# Fitting an antibody to a Capnocytophaga protein

How can an antibody cover a surface where aromatic rings, prolines and methionines lie among charged side chains? It must bury the greasy parts while leaving polar groups with either a partner or access to water. That is the problem posed by this site on an NADP-dependent oxidoreductase domain-containing protein from Capnocytophaga.

The target sequence, possibly one domain of the protein: MKTEKTKIPQHVAMSWCWENGITIYPIPLVPNGGSMKICVNNNGEETIGKDIYYNKTHKIYDKIKELYVTIYNKNNKL

The starting antibody Fv: VH: QITLKESGPTLVKPTQTLTLTCTFSGFSSKKGVVHVSWIRQPPGKALEWLALILSRRSIFNNPSLKSRLTVTKDTSKNQVVLTMTNMDPVDTATYYCARVNPYGFLDYWGQGTLVTVSS VL: DIQMTQSPSSLSTSVGDRVTITCRASQGINDRLAWYQQKPGKAPKLLINEASRLQSGVASRFSGSGSGTDFTFTISSLQPEDVATYFCQQVHDFHQTFGQGTKLEIK

In silico complex, binder last:
Amino acid sequence: MKTEKTKIPQHVAMSWCWENGITIYPIPLVPNGGSMKICVNNNGEETIGKDIYYNKTHKIYDKIKELYVTIYNKNNKL
Amino acid sequence: QITLKESGPTLVKPTQTLTLTCTFSGFSSKKGVVHVSWIRQPPGKALEWLALILSRRSIFNNPSLKSRLTVTKDTSKNQVVLTMTNMDPVDTATYYCARVNPYGFLDYWGQGTLVTVSS
Amino acid sequence: DIQMTQSPSSLSTSVGDRVTITCRASQGINDRLAWYQQKPGKAPKLLINEASRLQSGVASRFSGSGSGTDFTFTISSLQPEDVATYFCQQVHDFHQTFGQGTKLEIK
Repeated sequence: MKTEKTKIPQHVAMSWCWENGITIYPIPLVPNGGSMKICVNNNGEETIGKDIYYNKTHKIYDKIKELYVTIYNKNNKL
Repeated sequence: QITLKESGPTLVKPTQTLTLTCTFSGFSSKKGVVHVSWIRQPPGKALEWLALILSRRSIFNNPSLKSRLTVTKDTSKNQVVLTMTNMDPVDTATYYCARVNPYGFLDYWGQGTLVTVSS
Repeated sequence: DIQMTQSPSSLSTSVGDRVTITCRASQGINDRLAWYQQKPGKAPKLLINEASRLQSGVASRFSGSGSGTDFTFTISSLQPEDVATYFCQQVHDFHQTFGQGTKLEIK
């Protein structure tokens, strides 16, 4: 069933990424600002997405959790 | 085993600058970025968040204190440094550093260091 | 900023009793809330992530529920080692504000 490939618990994907040098976090556009972009850090190499998120009106942490799962799945074929 | 430890002076005079170092070890993510939060607790009082450092470019300070706070990160030493200027007796507190988990919560804490601000 | 109001400020009850502590946010924070336990002279310990997800290694008698503005922390059967102060914390924004704490004692 197609649902099996994407049903990894988010904390498992996050822990795997951390152990492999991958962290995902927001970067504010201005210091202490509410507008942010998402950065993926892969063993010191930062990739900054183009989408802008507002902490109070967007679920930036939900998107970050989704990205962890996406990266986990790409590196761990089911 | 993940550990964090705060180090620095335990007694500071009013107007002086406090510098505290958080040293962390035991992280399996030695290759990755370790996220740190600074928190303080005056004796018998509530926890007060001071700062969050996610990377050298992603730092958030408590806005009521932001002109007094500087946070830096030295990944080569597994250290984060908090600097707080113009200390006052009301700043007497136990100061903690803590690891921020991927969800933004503080899953490992240092033991804390009591900093007393007194003449 | 987002204010967190805990209730009650202190609580005294018997071993084996069900304990309930509440936390209310001044605005919606989805599930972006944690619960911490702090024993005297010690640093806080994370018990509950994201309002309801138990931290690894934490006893199953601890639980959390809620979303939006109203959150509940429960100890299903109080044990002597649960004497502590309990704090909620929001991380919906980067001003990670804490509740004022609930001091739990055993009669």

All structures and binding outcomes here are computed predictions, and none has been measured. HC and LC mark the antibody's heavy and light chains, and numbered residues without either prefix belong to the target. Numbering runs sequentially along each chain rather than following an antibody scheme.

## 1. HC Ser58 to Ile and HC Pro102 to Trp

HC Ser58 hydrogen-bonds to the backbone of Pro26, and HC Pro102 rests against Met14 and Trp18. What happens when both grow larger?

The pair is predicted to be severely damaging, so the starting design stays. No reliable bound arrangement emerges. Isoleucine lacks the bonding hydroxyl and tryptophan may crowd the target helix, but either could be responsible.

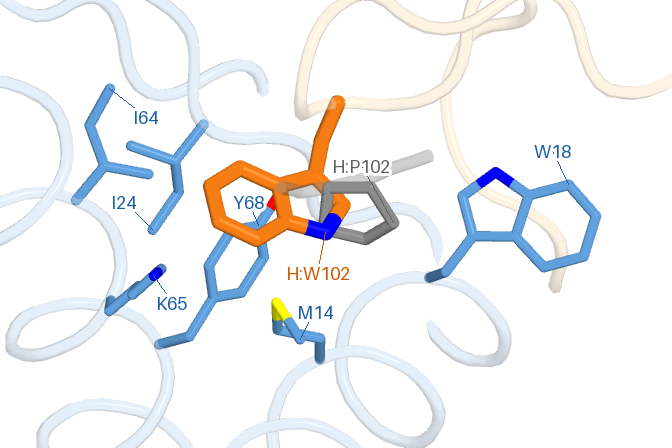
HC Pro102 to Trp near Met14, Trp18 and Tyr68, with the old side chain gray, the new one orange and target residues blue. The close-ups each come from a single predicted structure, whose polar contacts are dashed; some don't hold up in repeat predictions, and the text doesn't count them.

## 2. HC Phe60 to Trp and LC His92 to Ser

HC Phe60 lies against Pro28 and Met36, while LC His92 has no consistent target contact. How do a larger ring and a smaller polar group fare?

Together they are predicted to be advantageous, and both carry forward. HC Trp60 meets Pro26 and Pro28, while LC Ser92 grazes His58. A broad indole plausibly suits the proline rings, though this design cannot separate the mutations.

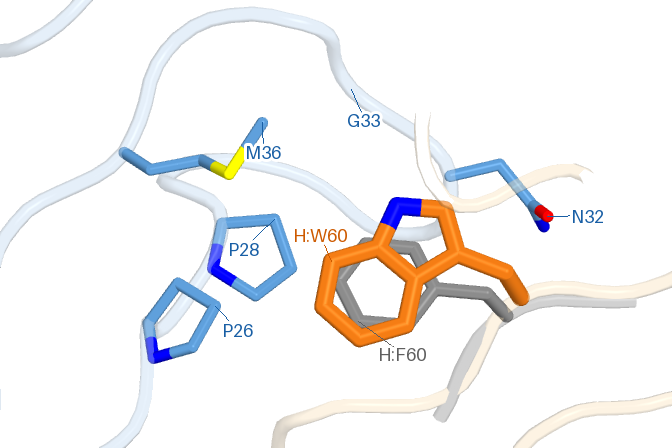
HC Phe60 to Trp beside Pro26, Pro28 and Met36.

## 3. HC Val100 to Ile

HC Val100, in the third heavy-chain binding loop, only brushes Trp18. Does an extra carbon matter?

The mutation is predicted to be tolerated, with no clear change, and is not kept. Isoleucine makes the same faint contact, so it probably buries little additional target surface.

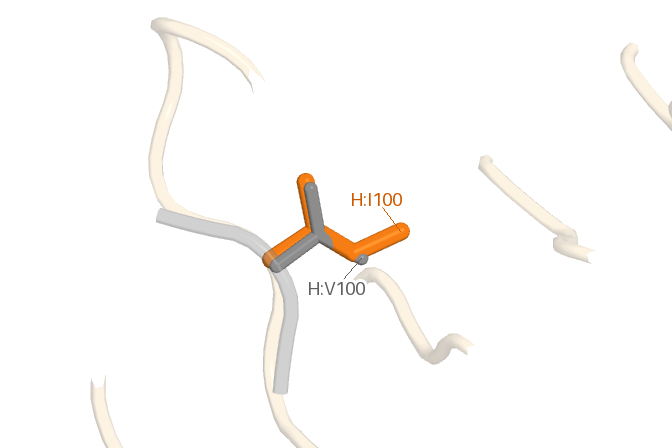
HC Val100 to Ile, with no target residue close enough to draw.

## 4. HC Trp60 to Tyr and HC Asn101 to Trp

HC Trp60 covers Pro26 and Pro28, whereas HC Asn101 scarcely reaches Trp18. What follows from shrinking one and enlarging the other?

Against the best design so far, this is predicted to be damaging. HC Trp101 engages Trp18 and Thr23, but HC Tyr60 only skims Pro26. The antibody shifts, gaining contacts at Thr23 and Asn43 while HC Leu54 leaves Pro26 and HC Pro102 leaves Met14. The gains apparently fail to repay the lost packing.

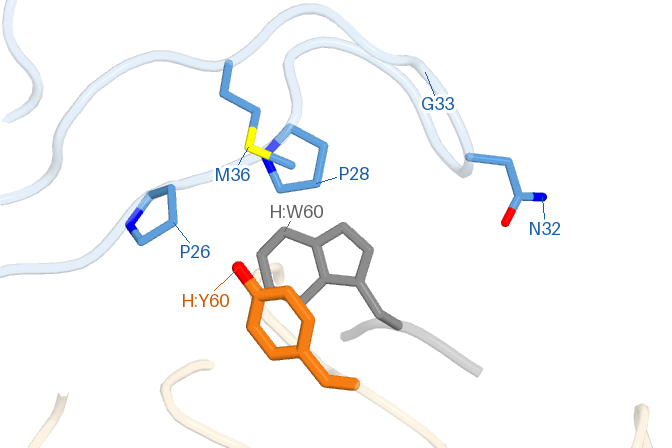
HC Trp60 to Tyr near Pro26, Pro28 and Met36.

## 5. HC Asn61 to Tyr and LC Arg32 to Leu

HC Asn61 hydrogen-bonds through its backbone to Asn32. LC Arg32 leans on the target's Tyr61, near the similarly positive Lys65. What if both become more hydrophobic?

The combination is predicted to be damaging and is dropped. The backbone bond survives and HC Trp60 gains contact with Asn32, but LC Leu32 has no steady partner. Losing the arginine's packing may outweigh any relief from repulsion.

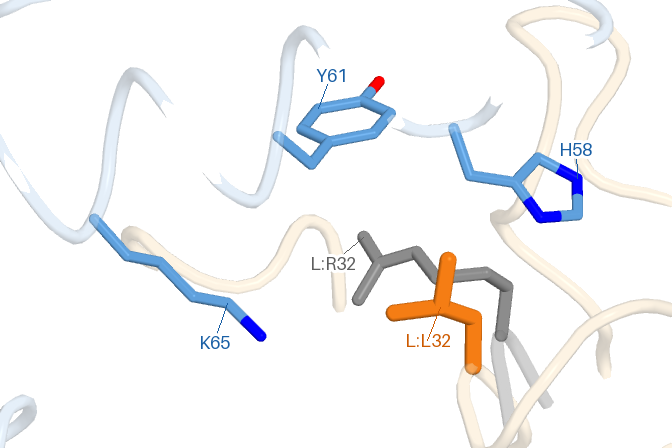
LC Arg32 to Leu beside the target's His58, Tyr61 and Lys65.

## 6. LC Ser92 to Tyr

LC Ser92, in the third light-chain loop, lightly touches His58. How does a ring do here?

It is predicted to be damaging, so serine stays. Tyrosine only grazes Lys56, Thr57, His58 and Tyr61, while HC Lys30 gains contact with Asn20. The ring may add bulk without finding a snug seat.

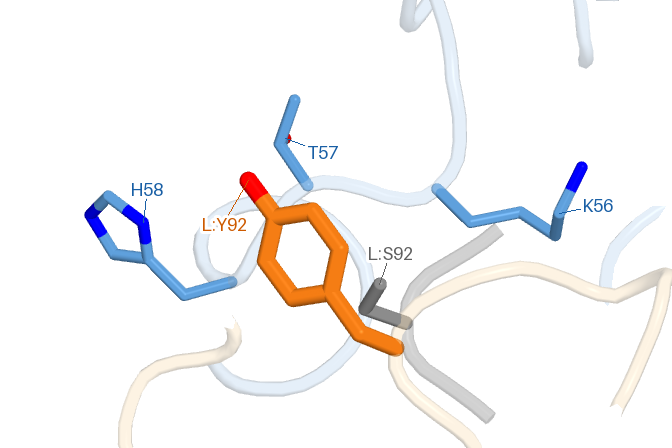
LC Ser92 to Tyr near Lys56, Thr57 and His58.

## 7. HC Pro102 to Leu and LC Arg32 to Glu

HC Pro102 sits against Met14 and Trp18, and LC Arg32 against Tyr61 near Lys65. What comes of replacing the proline and reversing the charge?

The result is predicted to be severely damaging, and neither mutation is kept. There is no dependable model of the complex. As in design 1, the loop may need proline's rigidity, but neither design changes it alone.

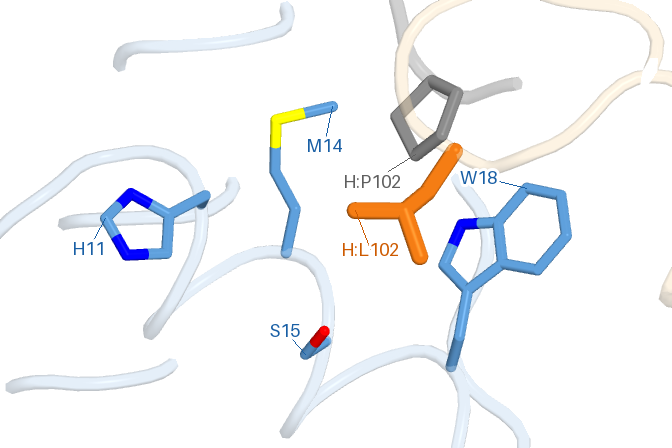
HC Pro102 to Leu beside His11, Met14, Ser15 and Trp18.

## 8. HC Gly104 to Phe

HC Gly104, in the third heavy-chain loop, makes no lasting target contact. What does an aromatic side chain do there?

This mutation is predicted to be advantageous and joins the best design so far. HC Phe104 nestles against Pro26, Tyr61 and Ile64. It probably fills a hydrophobic space between the target's strand and helix that glycine leaves empty.

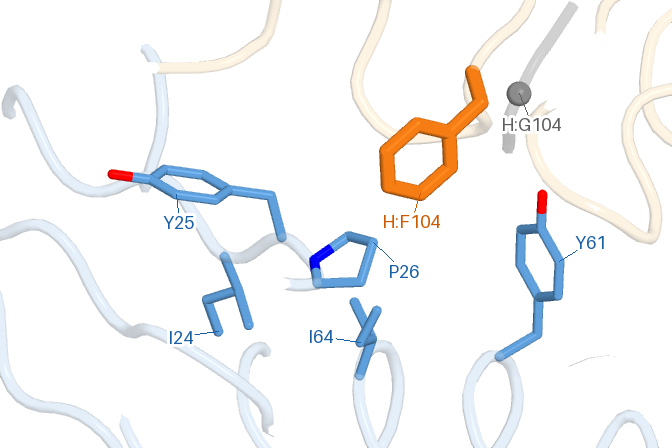
HC Gly104 to Phe among Pro26, Tyr61 and Ile64.

## 9. HC Arg57 to Val and LC Arg32 to Phe

HC Arg57 touches Ile27 and forms a salt bridge with Glu46, while LC Arg32 meets Tyr61 near Lys65. What if both lose their charge?

The exchange is predicted to be damaging and is set aside. HC Val57 keeps Ile27 but loses the salt bridge. LC Phe32 contacts His58 and Tyr61, while HC Phe104 slips off Ile64. The new packing seems insufficient to offset these losses.

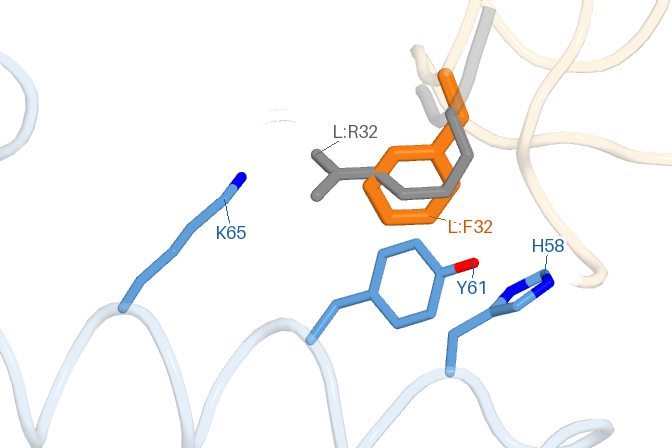
LC Arg32 to Phe near His58, Tyr61 and Lys65.

## 10. HC His35 to Pro and LC Arg32 to Glu

HC His35 contacts Trp18, Thr23 and Tyr25, and LC Arg32 still lies on Tyr61 beside Lys65. How do a proline and an acid compare?

They are predicted to be severely damaging and go no further. HC Pro35 retains only Trp18 and may distort the local backbone. LC Glu32 pairs with Lys65 but approaches the negative Asp62, and LC Glu50 loses its own bridge to Lys65. Despite added contacts elsewhere, the reversal appears to trade one salt bridge and one repulsion for others.

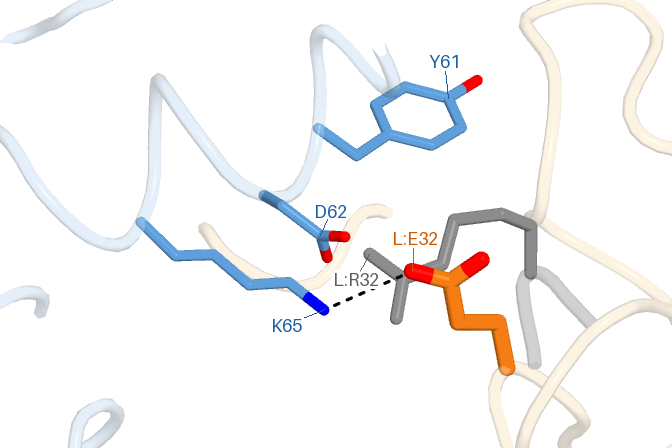
LC Arg32 to Glu beside Tyr61, Asp62 and Lys65.

## 11. HC Val100 to Ile and LC Gln96 to Trp

HC Val100 skims Trp18, and LC Gln96 has no regular target partner. What is the effect of enlarging both?

The pair is predicted to be advantageous, and both carry forward. Neither residue gains target contact, but HC Trp60 now touches Asn32 and hydrogen-bonds to the Gly33 backbone, and HC Lys31 reaches Gly21. The benefit may come indirectly, through loop positioning. Design 3 hints that isoleucine alone is insufficient, although LC Trp96 is not tested separately.

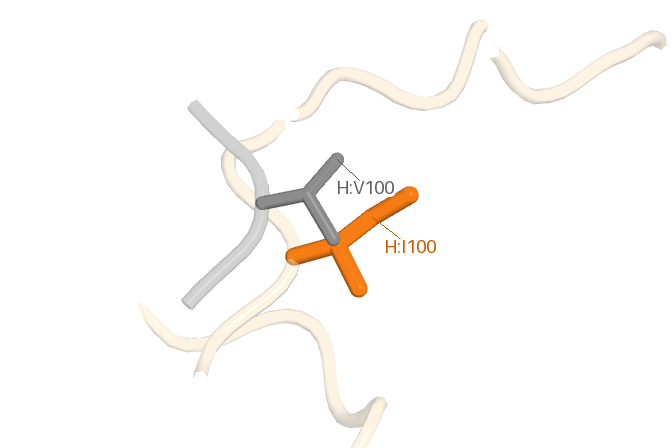
HC Val100 to Ile, with no target residue within drawing range.

## 12. HC Val33 to Pro and HC Trp60 to Phe

HC Val33 touches Trp18 and Thr23. HC Trp60 spans Pro26, Pro28, Asn32 and Met36 and bonds to Gly33. What do a stiffer backbone and a smaller ring bring?

This design is predicted to be damaging and is not adopted. HC Pro33 meets Asn41 instead, HC Phe60 meets Ile27 and Pro28, and HC Lys31 loses Asn20 and Gly21. Either mutation could loosen the modelled fit.

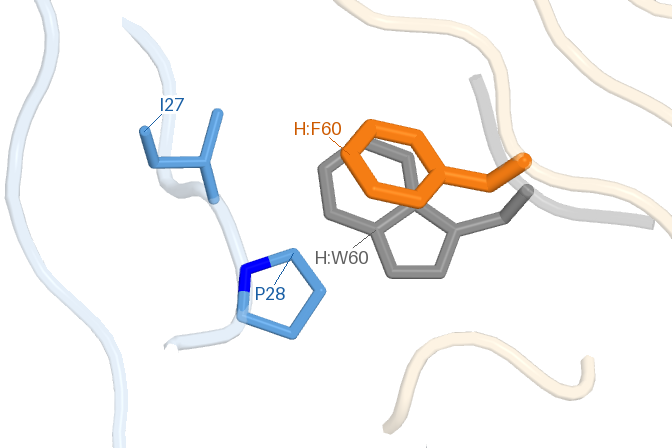
HC Trp60 to Phe near Ile27 and Pro28, with the old binder overlaid on the new pose.

## 13. HC Trp60 to Phe

What if only HC Trp60 changes, given its bond to Gly33 and its contacts with Pro26, Pro28, Asn32 and Met36?

Alone, the mutation is predicted to be damaging, so tryptophan remains. Phenylalanine keeps just Pro28 and Met36, and LC His95 loses a hydrogen bond to Asn32. Tryptophan's advantage likely comes from its wider face and its ring NH, a donor that phenylalanine lacks.

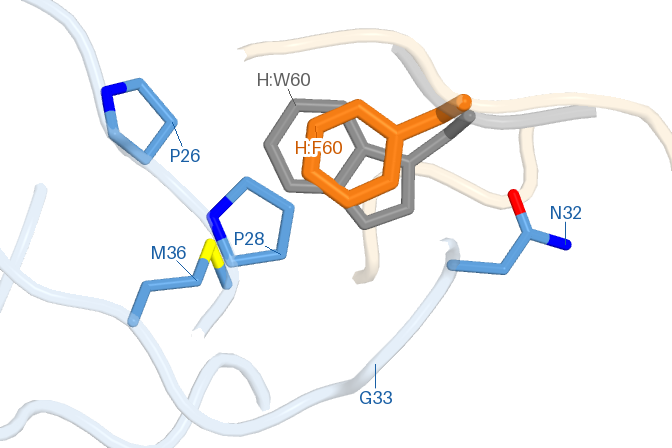
HC Trp60 to Phe among Pro26, Pro28, Asn32, Gly33 and Met36.

## 14. LC Ile29 to Tyr and LC Phe94 to Tyr

LC Ile29 brushes His58, while LC Phe94 sits among Pro26, Met36 and Tyr61. How does tyrosine fare at both positions?

The mutations are predicted to be damaging and are discarded. LC Tyr29 has no stable target contact, LC Tyr94 keeps the same neighbors, and hydrogen bonds from LC Ser92 to His58 and LC His95 to Asn32 disappear. Displaced loops or a hydroxyl in greasy surroundings could be the cause.

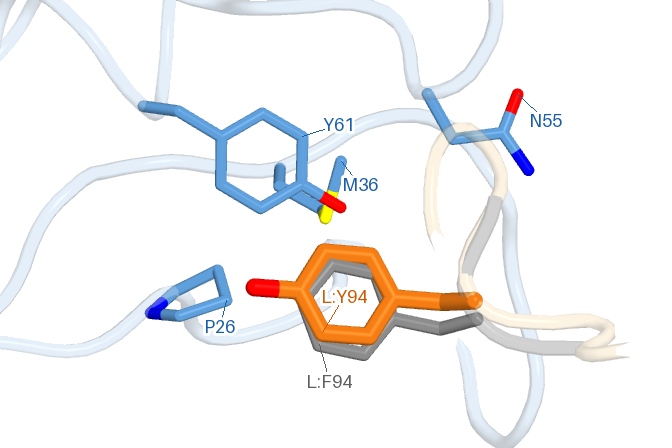
LC Phe94 to Tyr near Pro26, Met36, Asn55 and Tyr61.

## 15. HC Ser58 to Ala and LC Val91 to Asn

HC Ser58 hydrogen-bonds to the Pro26 backbone, and LC Val91 uses its own backbone to bond with Tyr61. What if one loses polarity and the other gains it?

The pair is predicted to be tolerated, leaving the best design so far in place. HC Ala58 gives up its bond but contacts Tyr25 and Ile27, and LC Asn91 preserves the backbone bond. Other contacts form at Tyr25 and break at Tyr61 and Asn20, perhaps balancing out.

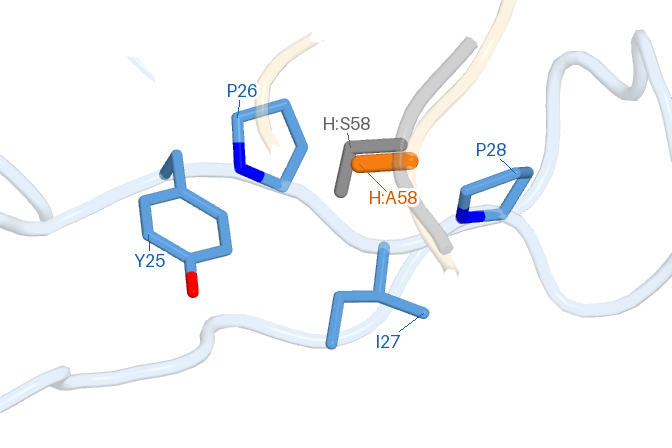
HC Ser58 to Ala beside Tyr25, Pro26, Ile27 and Pro28.

## 16. HC Leu54 to Phe and HC Tyr103 to Phe

HC Leu54 lies on Tyr25 and Pro26. HC Tyr103 touches His11, Met14 and Lys65 and hydrogen-bonds to the His11 backbone. What does phenylalanine do in their places?

The change is predicted to be damaging and is not kept. Both positions retain their packing partners, but the bond to His11 vanishes, as do those from LC His95 to Asn32. The missing hydroxyl is a plausible cause, though the bulk of HC Phe54 may also matter.

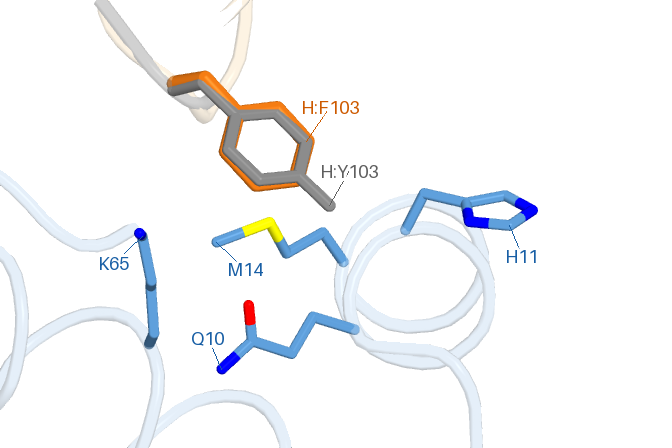
HC Tyr103 to Phe near Gln10, His11, Met14 and Lys65.

## Which design comes out ahead?

Design 11 is the overall best and is predicted to bind far better than the start. It combines HC Phe60 to Trp, HC Val100 to Ile, HC Gly104 to Phe, LC His92 to Ser and LC Gln96 to Trp.

Its sequence: VH: QITLKESGPTLVKPTQTLTLTCTFSGFSSKKGVVHVSWIRQPPGKALEWLALILSRRSIWNNPSLKSRLTVTKDTSKNQVVLTMTNMDPVDTATYYCARINPYFFLDYWGQGTLVTVSS VL: DIQMTQSPSSLSTSVGDRVTITCRASQGINDRLAWYQQKPGKAPKLLINEASRLQSGVASRFSGSGSGTDFTFTISSLQPEDVATYFCQQVSDFHWTFGQGTKLEIK

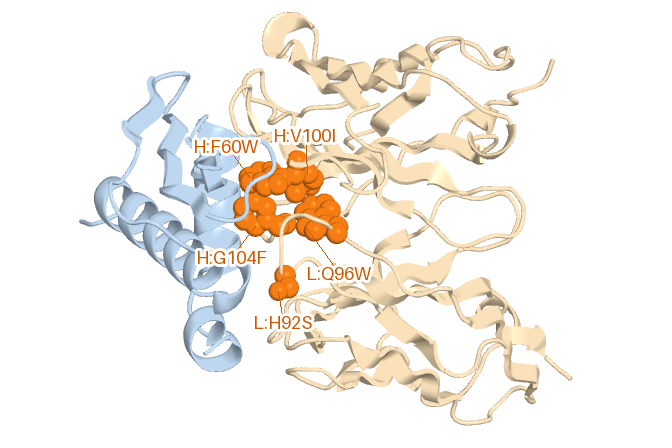
The whole final complex, with the target pale blue, the binder pale orange and side chains that differ from the start as orange spheres.

## What does this target want from a binder?

The predictions favor aromatic side chains around Pro26. The clearest cases, each isolated by a single mutation, are HC Phe104, which also reaches Tyr61 and Ile64, and HC Trp60, which combines broad packing with a bond to Gly33. LC Phe94 and HC Leu54 border the same patch, and LC Trp96 with HC Ile100 may support the interface indirectly.

With less certainty, because the evidence comes from paired mutations, they favor keeping HC Val33, HC His35 and the compact HC Pro102 against Trp18, HC Tyr103 bonded to His11, and LC Arg32 on Tyr61. The preferred models also retain salt bridges from HC Arg57 to Glu46 and LC Glu50 to Lys65, along with hydrogen bonds from LC His95 to Asn32.

They disfavor a smaller ring in place of HC Trp60 and tyrosine in place of LC Ser92. The largest predicted losses come from pairs that replace HC Pro102, or that combine HC Pro35 with an acidic LC Glu32 near Asp62.